# Side-chain review of a minibinder against a Schistocephalus solidus fibronectin type-III domain

The site on this fibronectin type-III domain-containing protein from Schistocephalus solidus posed a mixed chemical problem. Aliphatic and aromatic side chains lay among lysines and exposed backbone groups, so a binder had to cover greasy surface without stranding polar atoms. All structures here were modeled, and every effect on binding is a prediction rather than a measurement.

Target sequence: MHLIMCLSTLIHIVLTCPKGKKTLSAGDITELKAHWLTNGLLHFTWHAEDFNMNQKKIFKVKKSPPADVWISLTEFYTFDGIDPYTMYTIEVQSIDTWGQTFGSGQNISIRLMD

Starting 72-residue minibinder: MEEEEKLSKEEMRLIKRIAVRQAKEIPPEYSPPRAVKVARERIRKGRLRLIFLLRNKGGRTKAFSFYFQLPQ

Predicted structure:
Amino acid sequence: MHLIMCLSTLIHIVLTCPKGKKTLSAGDITELKAHWLTNGLLHFTWHAEDFNMNQKKIFKVKKSPPADVWISLTEFYTFDGIDPYTMYTIEVQSIDTWGQTFGSGQNISIRLMD
Amino acid sequence: MEEEEKLSKEEMRLIKRIAVRQAKEIPPEYSPPRAVKVARERIRKGRLRLIFLLRNKGGRTKAFSFYFQLPQ
Repeated sequence: MHLIMCLSTLIHIVLTCPKGKKTLSAGDITELKAHWLTNGLLHFTWHAEDFNMNQKKIFKVKKSPPADVWISLTEFYTFDGIDPYTMYTIEVQSIDTWGQTFGSGQNISIRLMD
Repeated sequence: MEEEEKLSKEEMRLIKRIAVRQAKEIPPEYSPPRAVKVARERIRKGRLRLIFLLRNKGGRTKAFSFYFQLPQ
């Protein structure tokens, strides 16, 4: 175990902390990805930045067309009944316990068959 | 009798609150949803469907379904 390594890391945090350079806020959605599963299921995963305090992870998932909305209490959602020839746009946003969005959302457009 | 469909009272209250708020946002003529009981459908594959019967000011009632993906 090395307390010295912790101190060395601490010294570098201010200057060279290789943070990937982007500034993210709580609730920001990142890494939204689509995964085609067997049996015609379309599975989406994402990452939400750390929530402040006792904030629960709640997400609004919008799939267009048609512009329908689903809620996820975790960092994924799976759709069935997907038409492989339709271009769908999926948008994910964090919402608070009152249903209001916060943080930056992310979207992705996908079609199984061209 | 089967195991997979339990939510804590706190989780269910949260889900209903979110569904009510979402219903208010979609069609302004169906707000507020205070005169309509929430009906729900069975949890299946970690998903919950809530069905709201919402009434507009003209007295028309329409059913809205809201789907929730539950945590593992």

Initially, the binder's first helix lay against target Ile58, Ile71, Leu73, Ile95 and the loop bearing Trp98. Its second strand paired with the backbone of target Ile71 and Leu73, while its first strand reached target Thr78. Each candidate was made from, and compared with, the best design so far, called the parent. Mutations always refer to the binder.

## p.Gln22Glu + p.Ile26Gln + p.Phe66Ile

With these mutations, predicted binding improved, and the candidate became the parent. In the helix, Gln22 had rested against target Ile71, whereas Glu22 formed a salt bridge with target Lys60. On the second strand, Ile66 gained packing against target Ile71 that Phe66 had lacked. Helix position 26 made no lasting contact either way, and binder Arg21 lost its packing on target Trp98. Charge pairing and new hydrophobic contact were both plausible contributors, but neither was isolated.

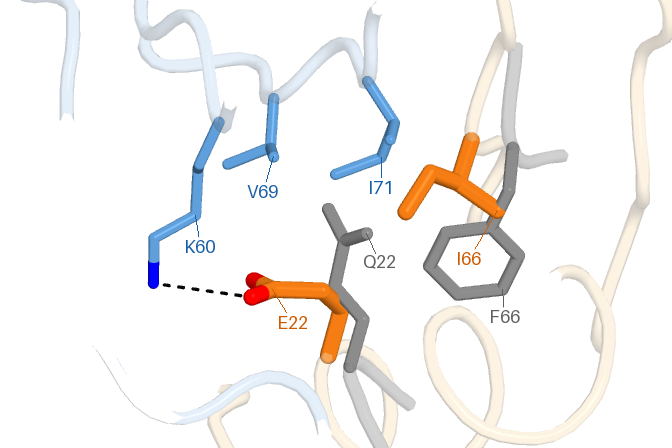
Close-up of p.Gln22Glu + p.Phe66Ile with target Lys60, Val69 and Ile71, showing old side chains in gray, new ones in orange and target residues in blue. These views use one predicted model apiece and draw its polar contacts as dashes; the text counts only contacts that most of the models share.

## p.Gln69Gly

This variant was predicted to associate less readily than the parent and was dropped. Gln69, on the second strand, had made backbone hydrogen bonds with target Ile71 and Leu73 and lain against Ser72, Phe76 and Tyr77. Gly69 only grazed target Tyr77. The binder shifted, gaining salt bridges to target Lys62 but losing contacts with target Ile58, Leu73 and Thr78. Glycine's flexibility and missing side chain probably loosened the strand pairing.

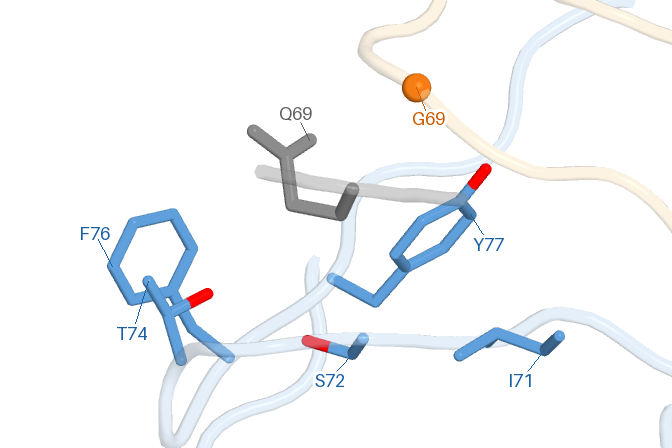
Position 69 in p.Gln69Gly, with target Ile71, Ser72, Phe76 and Tyr77.

## p.Ile18Lys

Computed association was strongly disfavored, so the parent stayed. Ile18 had projected from the helix onto target Ile58, Ile71 and Ile95, and the lysine variant yielded no reliable pose. Burying a charge among these isoleucines was the likely cost.

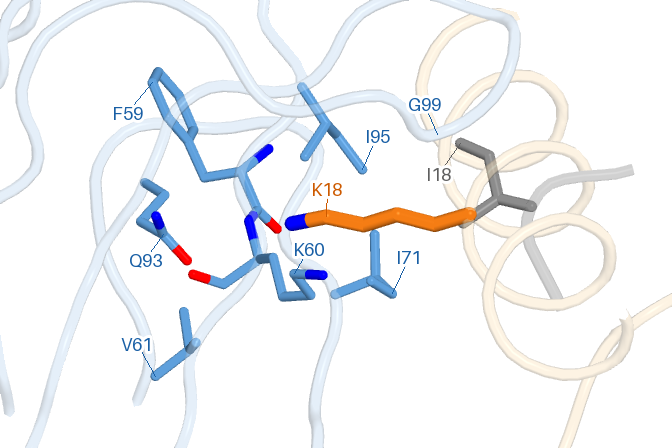
The p.Ile18Lys variant laid onto the parent's pose, near target Lys60, Ile71 and Ile95.

## p.Glu22Ile

Isoleucine here would probably compromise binding, and it was not kept. Ile22 packed against target Val69 and Ile71 but gave up the salt bridge to Lys60. This single mutation suggested that pairing with the lysine was worth more than extra hydrophobic contact.

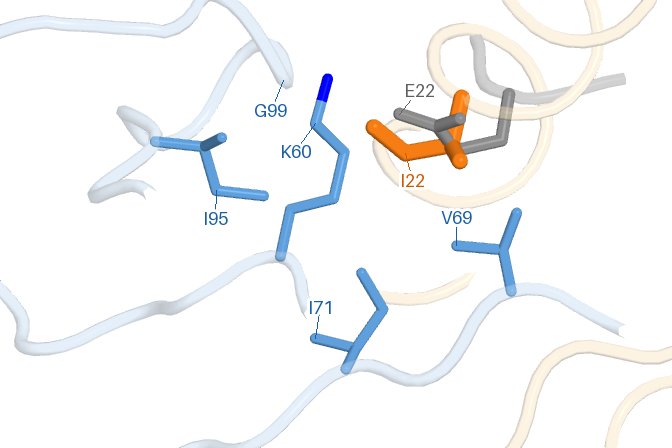
Position 22 in p.Glu22Ile, with target Lys60, Val69 and Ile71.

## p.Arg47Lys + p.Tyr67Ile

This candidate was predicted to associate more readily and became the parent. On the first strand, Lys47 preserved arginine's packing on target Tyr77 and its hydrogen bond to the Thr78 backbone. Ile67, like the tyrosine, lay against target Trp70 and paired with the Ile71 backbone. The unchanged contacts did not explain the gain. Isoleucine suits β-strands, but neither mutation was tested alone.

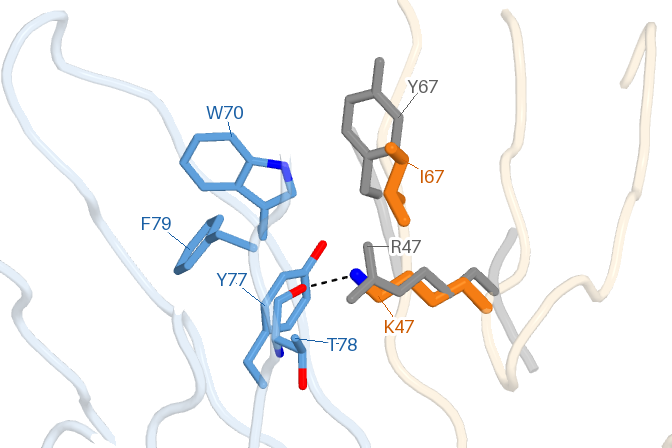
View of p.Arg47Lys + p.Tyr67Ile with target Trp70, Tyr77 and Thr78.

## p.Arg17Lys + p.Arg21Gln + p.Glu22Phe

For this helix variant, modeled association was disfavored, and the parent was retained. Lys17 still lay against target Trp98 but lacked arginine's hydrogen bond to the Thr97 backbone. Arg21 had by now hydrogen-bonded to target Gln100 and the Trp98 backbone, whereas Gln21 merely brushed Trp98. Phe22 exchanged the salt bridge for broad packing on target Lys60, Val69, Ile71, Ile95 and Gly99, while binder Leu14 and Ile18 lost isoleucine contacts. The ring apparently could not offset these combined losses.

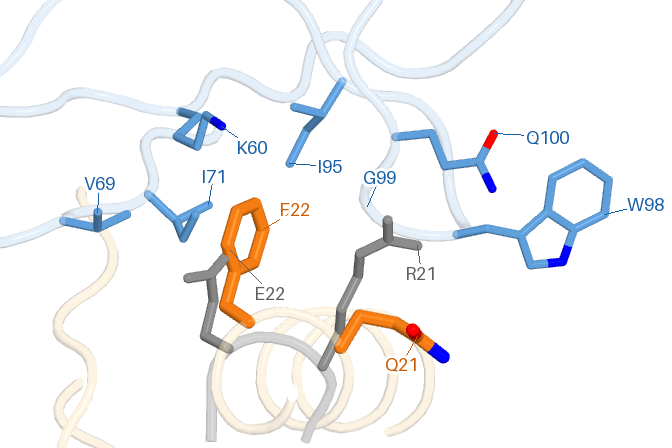
View of p.Arg21Gln + p.Glu22Phe with target Lys60, Ile71, Trp98 and Gln100.

## p.Arg17Glu + p.Leu70Ser

Together these mutations would probably compromise binding severely, and both were discarded. No dependable pose emerged. Glutamate could not donate the hydrogen bond that Arg17 had made to the target Thr97 backbone. Serine removed a loop leucine that had lightly touched target Leu73, Thr74 and Phe76. Either change could have been responsible.

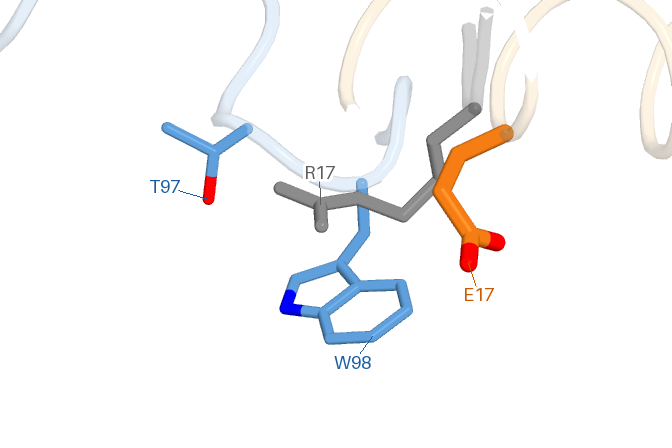
The p.Arg17Glu side chain beside target Thr97 and Trp98, with the variant laid onto the parent's pose.

## p.Leu14Glu + p.Ile66Arg + p.Gln69Arg

This variant was expected to associate far less readily and was set aside. It could not be placed with confidence. Helix residue Leu14 had covered target Lys56, Ile58 and Thr97, Ile66 had covered target Ile71, and Gln69 had anchored the strand pairing. Introducing charge at all three packing positions probably carried a heavy desolvation cost, though their individual shares remained unknown.

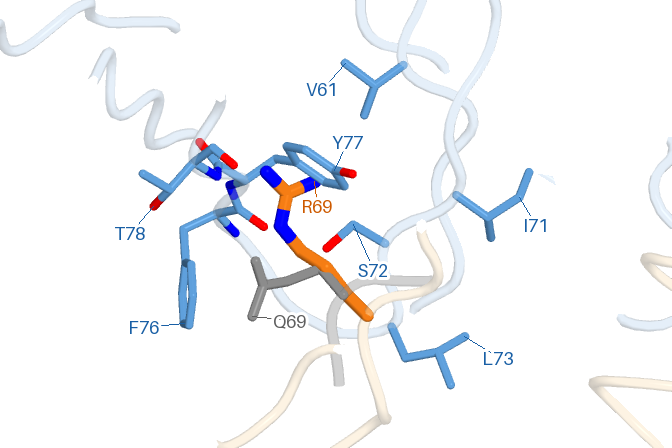
The p.Gln69Arg side chain near target Ser72, Phe76 and Tyr77, with the variant laid onto the parent's pose.

## p.Lys47Ser

Predicted association was strongly disfavored, leaving the parent in place. No trustworthy pose was obtained. Serine was presumably too short to lie along target Tyr77 and reach the Thr78 backbone, as both lysine and arginine had done.

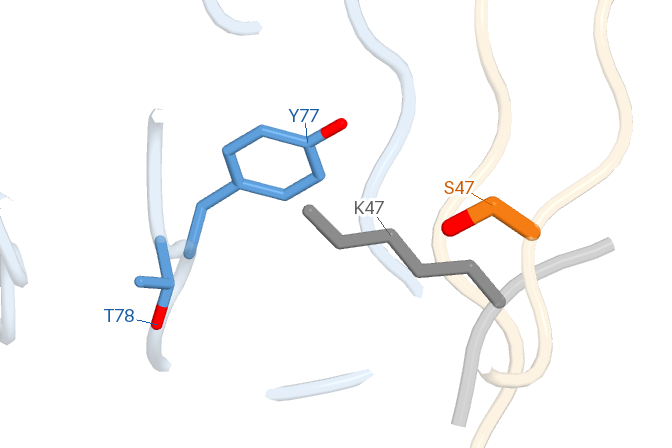
Position 47 in p.Lys47Ser, with target Tyr77 and Thr78.

## p.Ile18Met + p.Ile66Val + p.Phe68Leu

These mutations would probably weaken binding greatly, and none was kept. Met18 retained target Ile71 and Ile95 but lost Ile58. Val66 still touched target Ile71, while neighboring Leu68 kept Ile71 but lost Leu73. Binder Ile15 also left target Leu73, and binder Arg21 lost its hydrogen bond to target Gln100. New contacts, including a salt bridge from binder Arg44 to target Asp80, did not compensate. Shape appeared to matter as well as hydrophobicity.

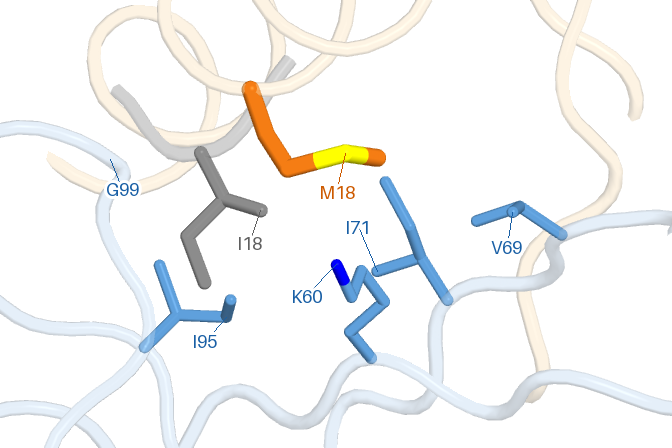
View of p.Ile18Met near target Ile71 and Ile95, with the parent laid onto the new pose.

## p.Leu70Met

The methionine variant was predicted to associate much less readily and was dropped. Leu70 had only skimmed target Leu73, Thr74 and Phe76, whereas Met70 packed against Leu73. These contacts did not explain the large loss. Leucine may have supported the binder's own loop conformation.

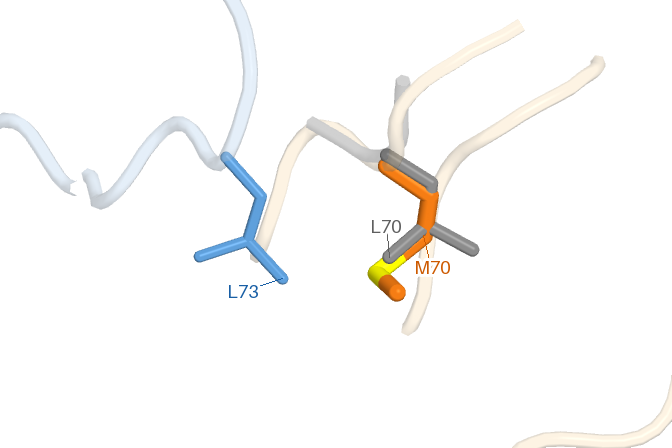
Position 70 in p.Leu70Met, with target Leu73.

## p.Arg21Gln + p.Gln69Ser

Modeled association was heavily disfavored, and the parent stood. The variant had no reliable pose. Gln21 shortened a side chain that had reached target Trp98, Gly99 and Gln100, and Ser69 shortened one that had spanned target Ser72, Phe76 and Tyr77. Helix and strand probably lost support together.

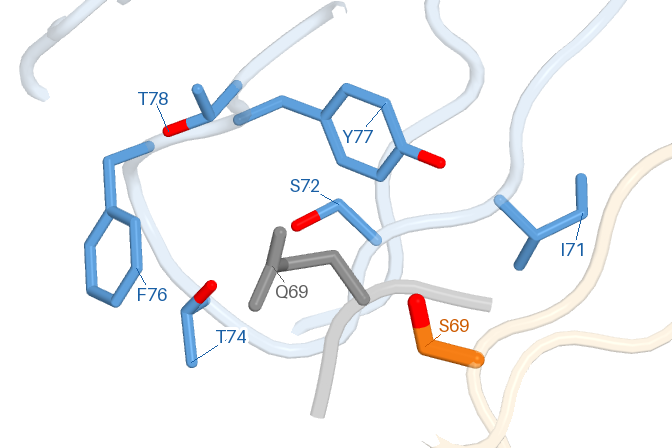
Position 69 in p.Gln69Ser, with target Ser72, Phe76 and Tyr77.

## p.Glu22Tyr + p.Lys47Asn

This pair would probably impair binding sharply and was not carried forward. Tyr22 packed on target Lys60, Ile71 and Gly99 and hydrogen-bonded to the Gly99 backbone, but the salt bridge was gone. Asn47 scarcely reached target Tyr77 and lost the bond to Thr78. Both changes echoed unfavorable single mutations at these positions.

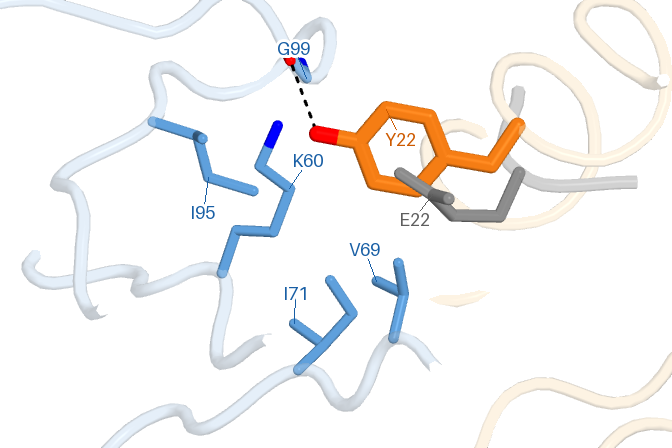
Position 22 in p.Glu22Tyr, with target Lys60, Ile71 and Gly99.

## p.Pro27His

This variant was predicted to associate far more readily and became the parent. Neither residue at this loop position held a lasting contact with the target, although binder Glu22 gained packing on target Val69. That hardly explained so large a gain. Removing proline may have let the end of the helix settle differently.

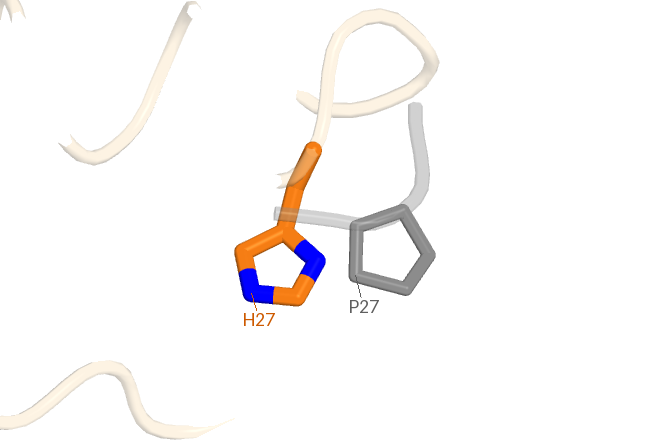
Position 27 in p.Pro27His, with no target residue close enough to draw.

## p.Ala63Val

Computed association was about on par with the parent, which was retained. Neither alanine nor valine at this second-strand position engaged the target steadily, consistent with the neutral result.

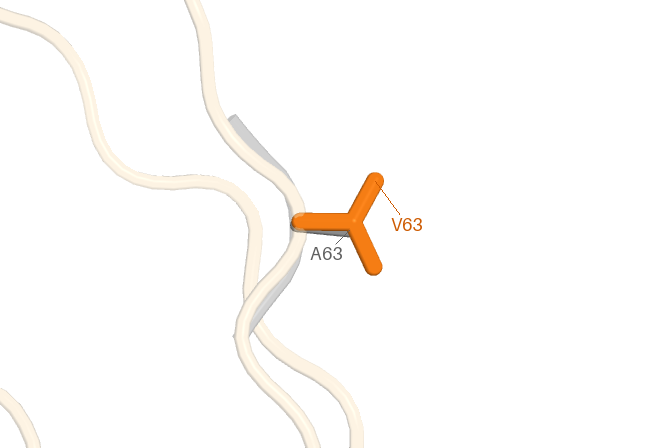
Position 63 in p.Ala63Val, with no target residue near enough to show.

## p.Arg49Glu + p.Gly58Ala + p.Ile67Tyr

These mutations would probably compromise binding, so the parent stayed. Binder positions 49, on the first strand, and 58, in a loop, had no persistent target contact before or after. Tyr67 kept the packing on target Trp70 and the backbone bond to Ile71, but binder Ile66 lost its contact with target Ile71. This fitted a preference for isoleucine at 67 without isolating it.

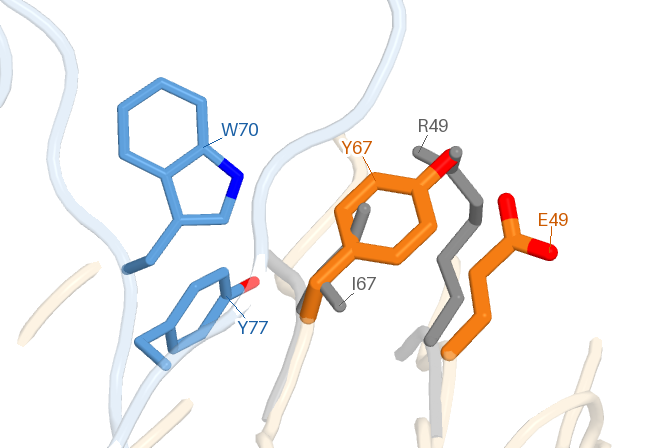
View of p.Arg49Glu + p.Ile67Tyr with target Trp70 and Tyr77.

## p.Phe68Arg

The arginine variant was expected to associate far less readily and was discarded. Phe68 had lain against target Ile71 and Leu73, and its replacement left no credible pose. A charged guanidinium group was probably a poor partner for that aliphatic surface.

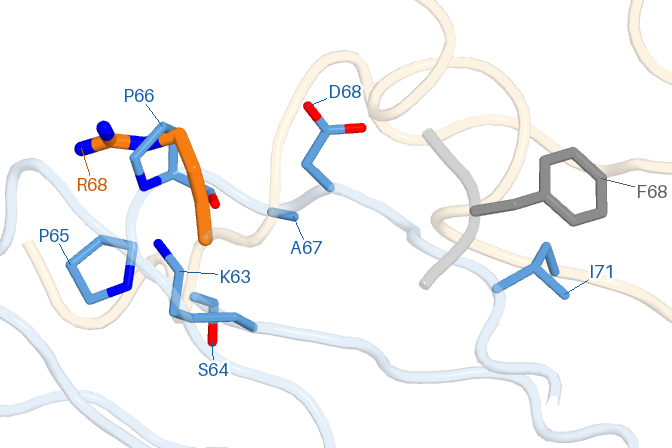
The p.Phe68Arg variant laid onto the parent's pose, near target Asp68 and Ile71.

## The resulting design and the site's preferences

The best design carried p.Gln22Glu + p.Ile26Gln + p.Pro27His + p.Arg47Lys + p.Phe66Ile + p.Tyr67Ile. Its predicted binding was far better than that of the starting design, and its interface was modeled with confidence.

Final sequence: MEEEEKLSKEEMRLIKRIAVREAKEQHPEYSPPRAVKVARERIRKGKLRLIFLLRNKGGRTKAFSIIFQLPQ

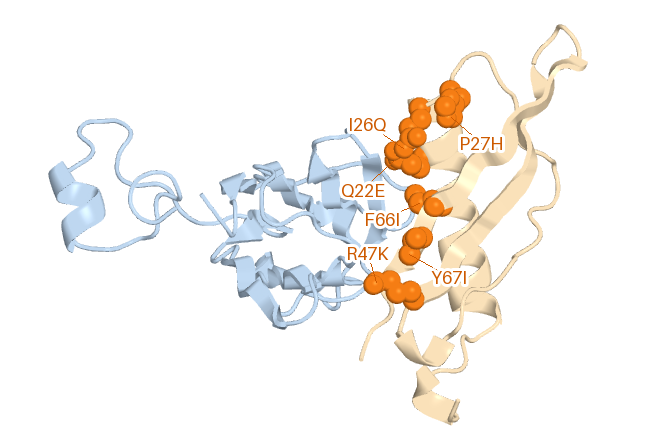
The whole final complex, with the target pale blue, the binder pale orange and side chains differing from the start as orange spheres.

The predictions favored a hydrophobic center, with binder Leu14, Ile15, Ile18, Ile66 and Phe68 covering target Ile58, Ile71, Leu73 and Ile95. Binder Ile67 and Gln69 supplied the strand pairing, with Ile67 against target Trp70 and Gln69 across target Ser72, Phe76 and Tyr77.

Around this center, the models favored polar side chains with reach. Binder Glu22, joined by Glu25 in the final model, paired with target Lys60. Lysine or arginine at binder position 47 reached target Tyr77 and Thr78. Binder Arg17 and Arg21 bonded to the backbone of the target's Trp98 loop, although neither was mutated alone. In the binder's loops, histidine was preferred to proline at 27 and leucine to methionine at 70, for reasons the contacts left open.

The predictions argued against charge at binder positions 18 and 68, short side chains at 47 and 69, and trading the Glu22 salt bridge for hydrophobic bulk.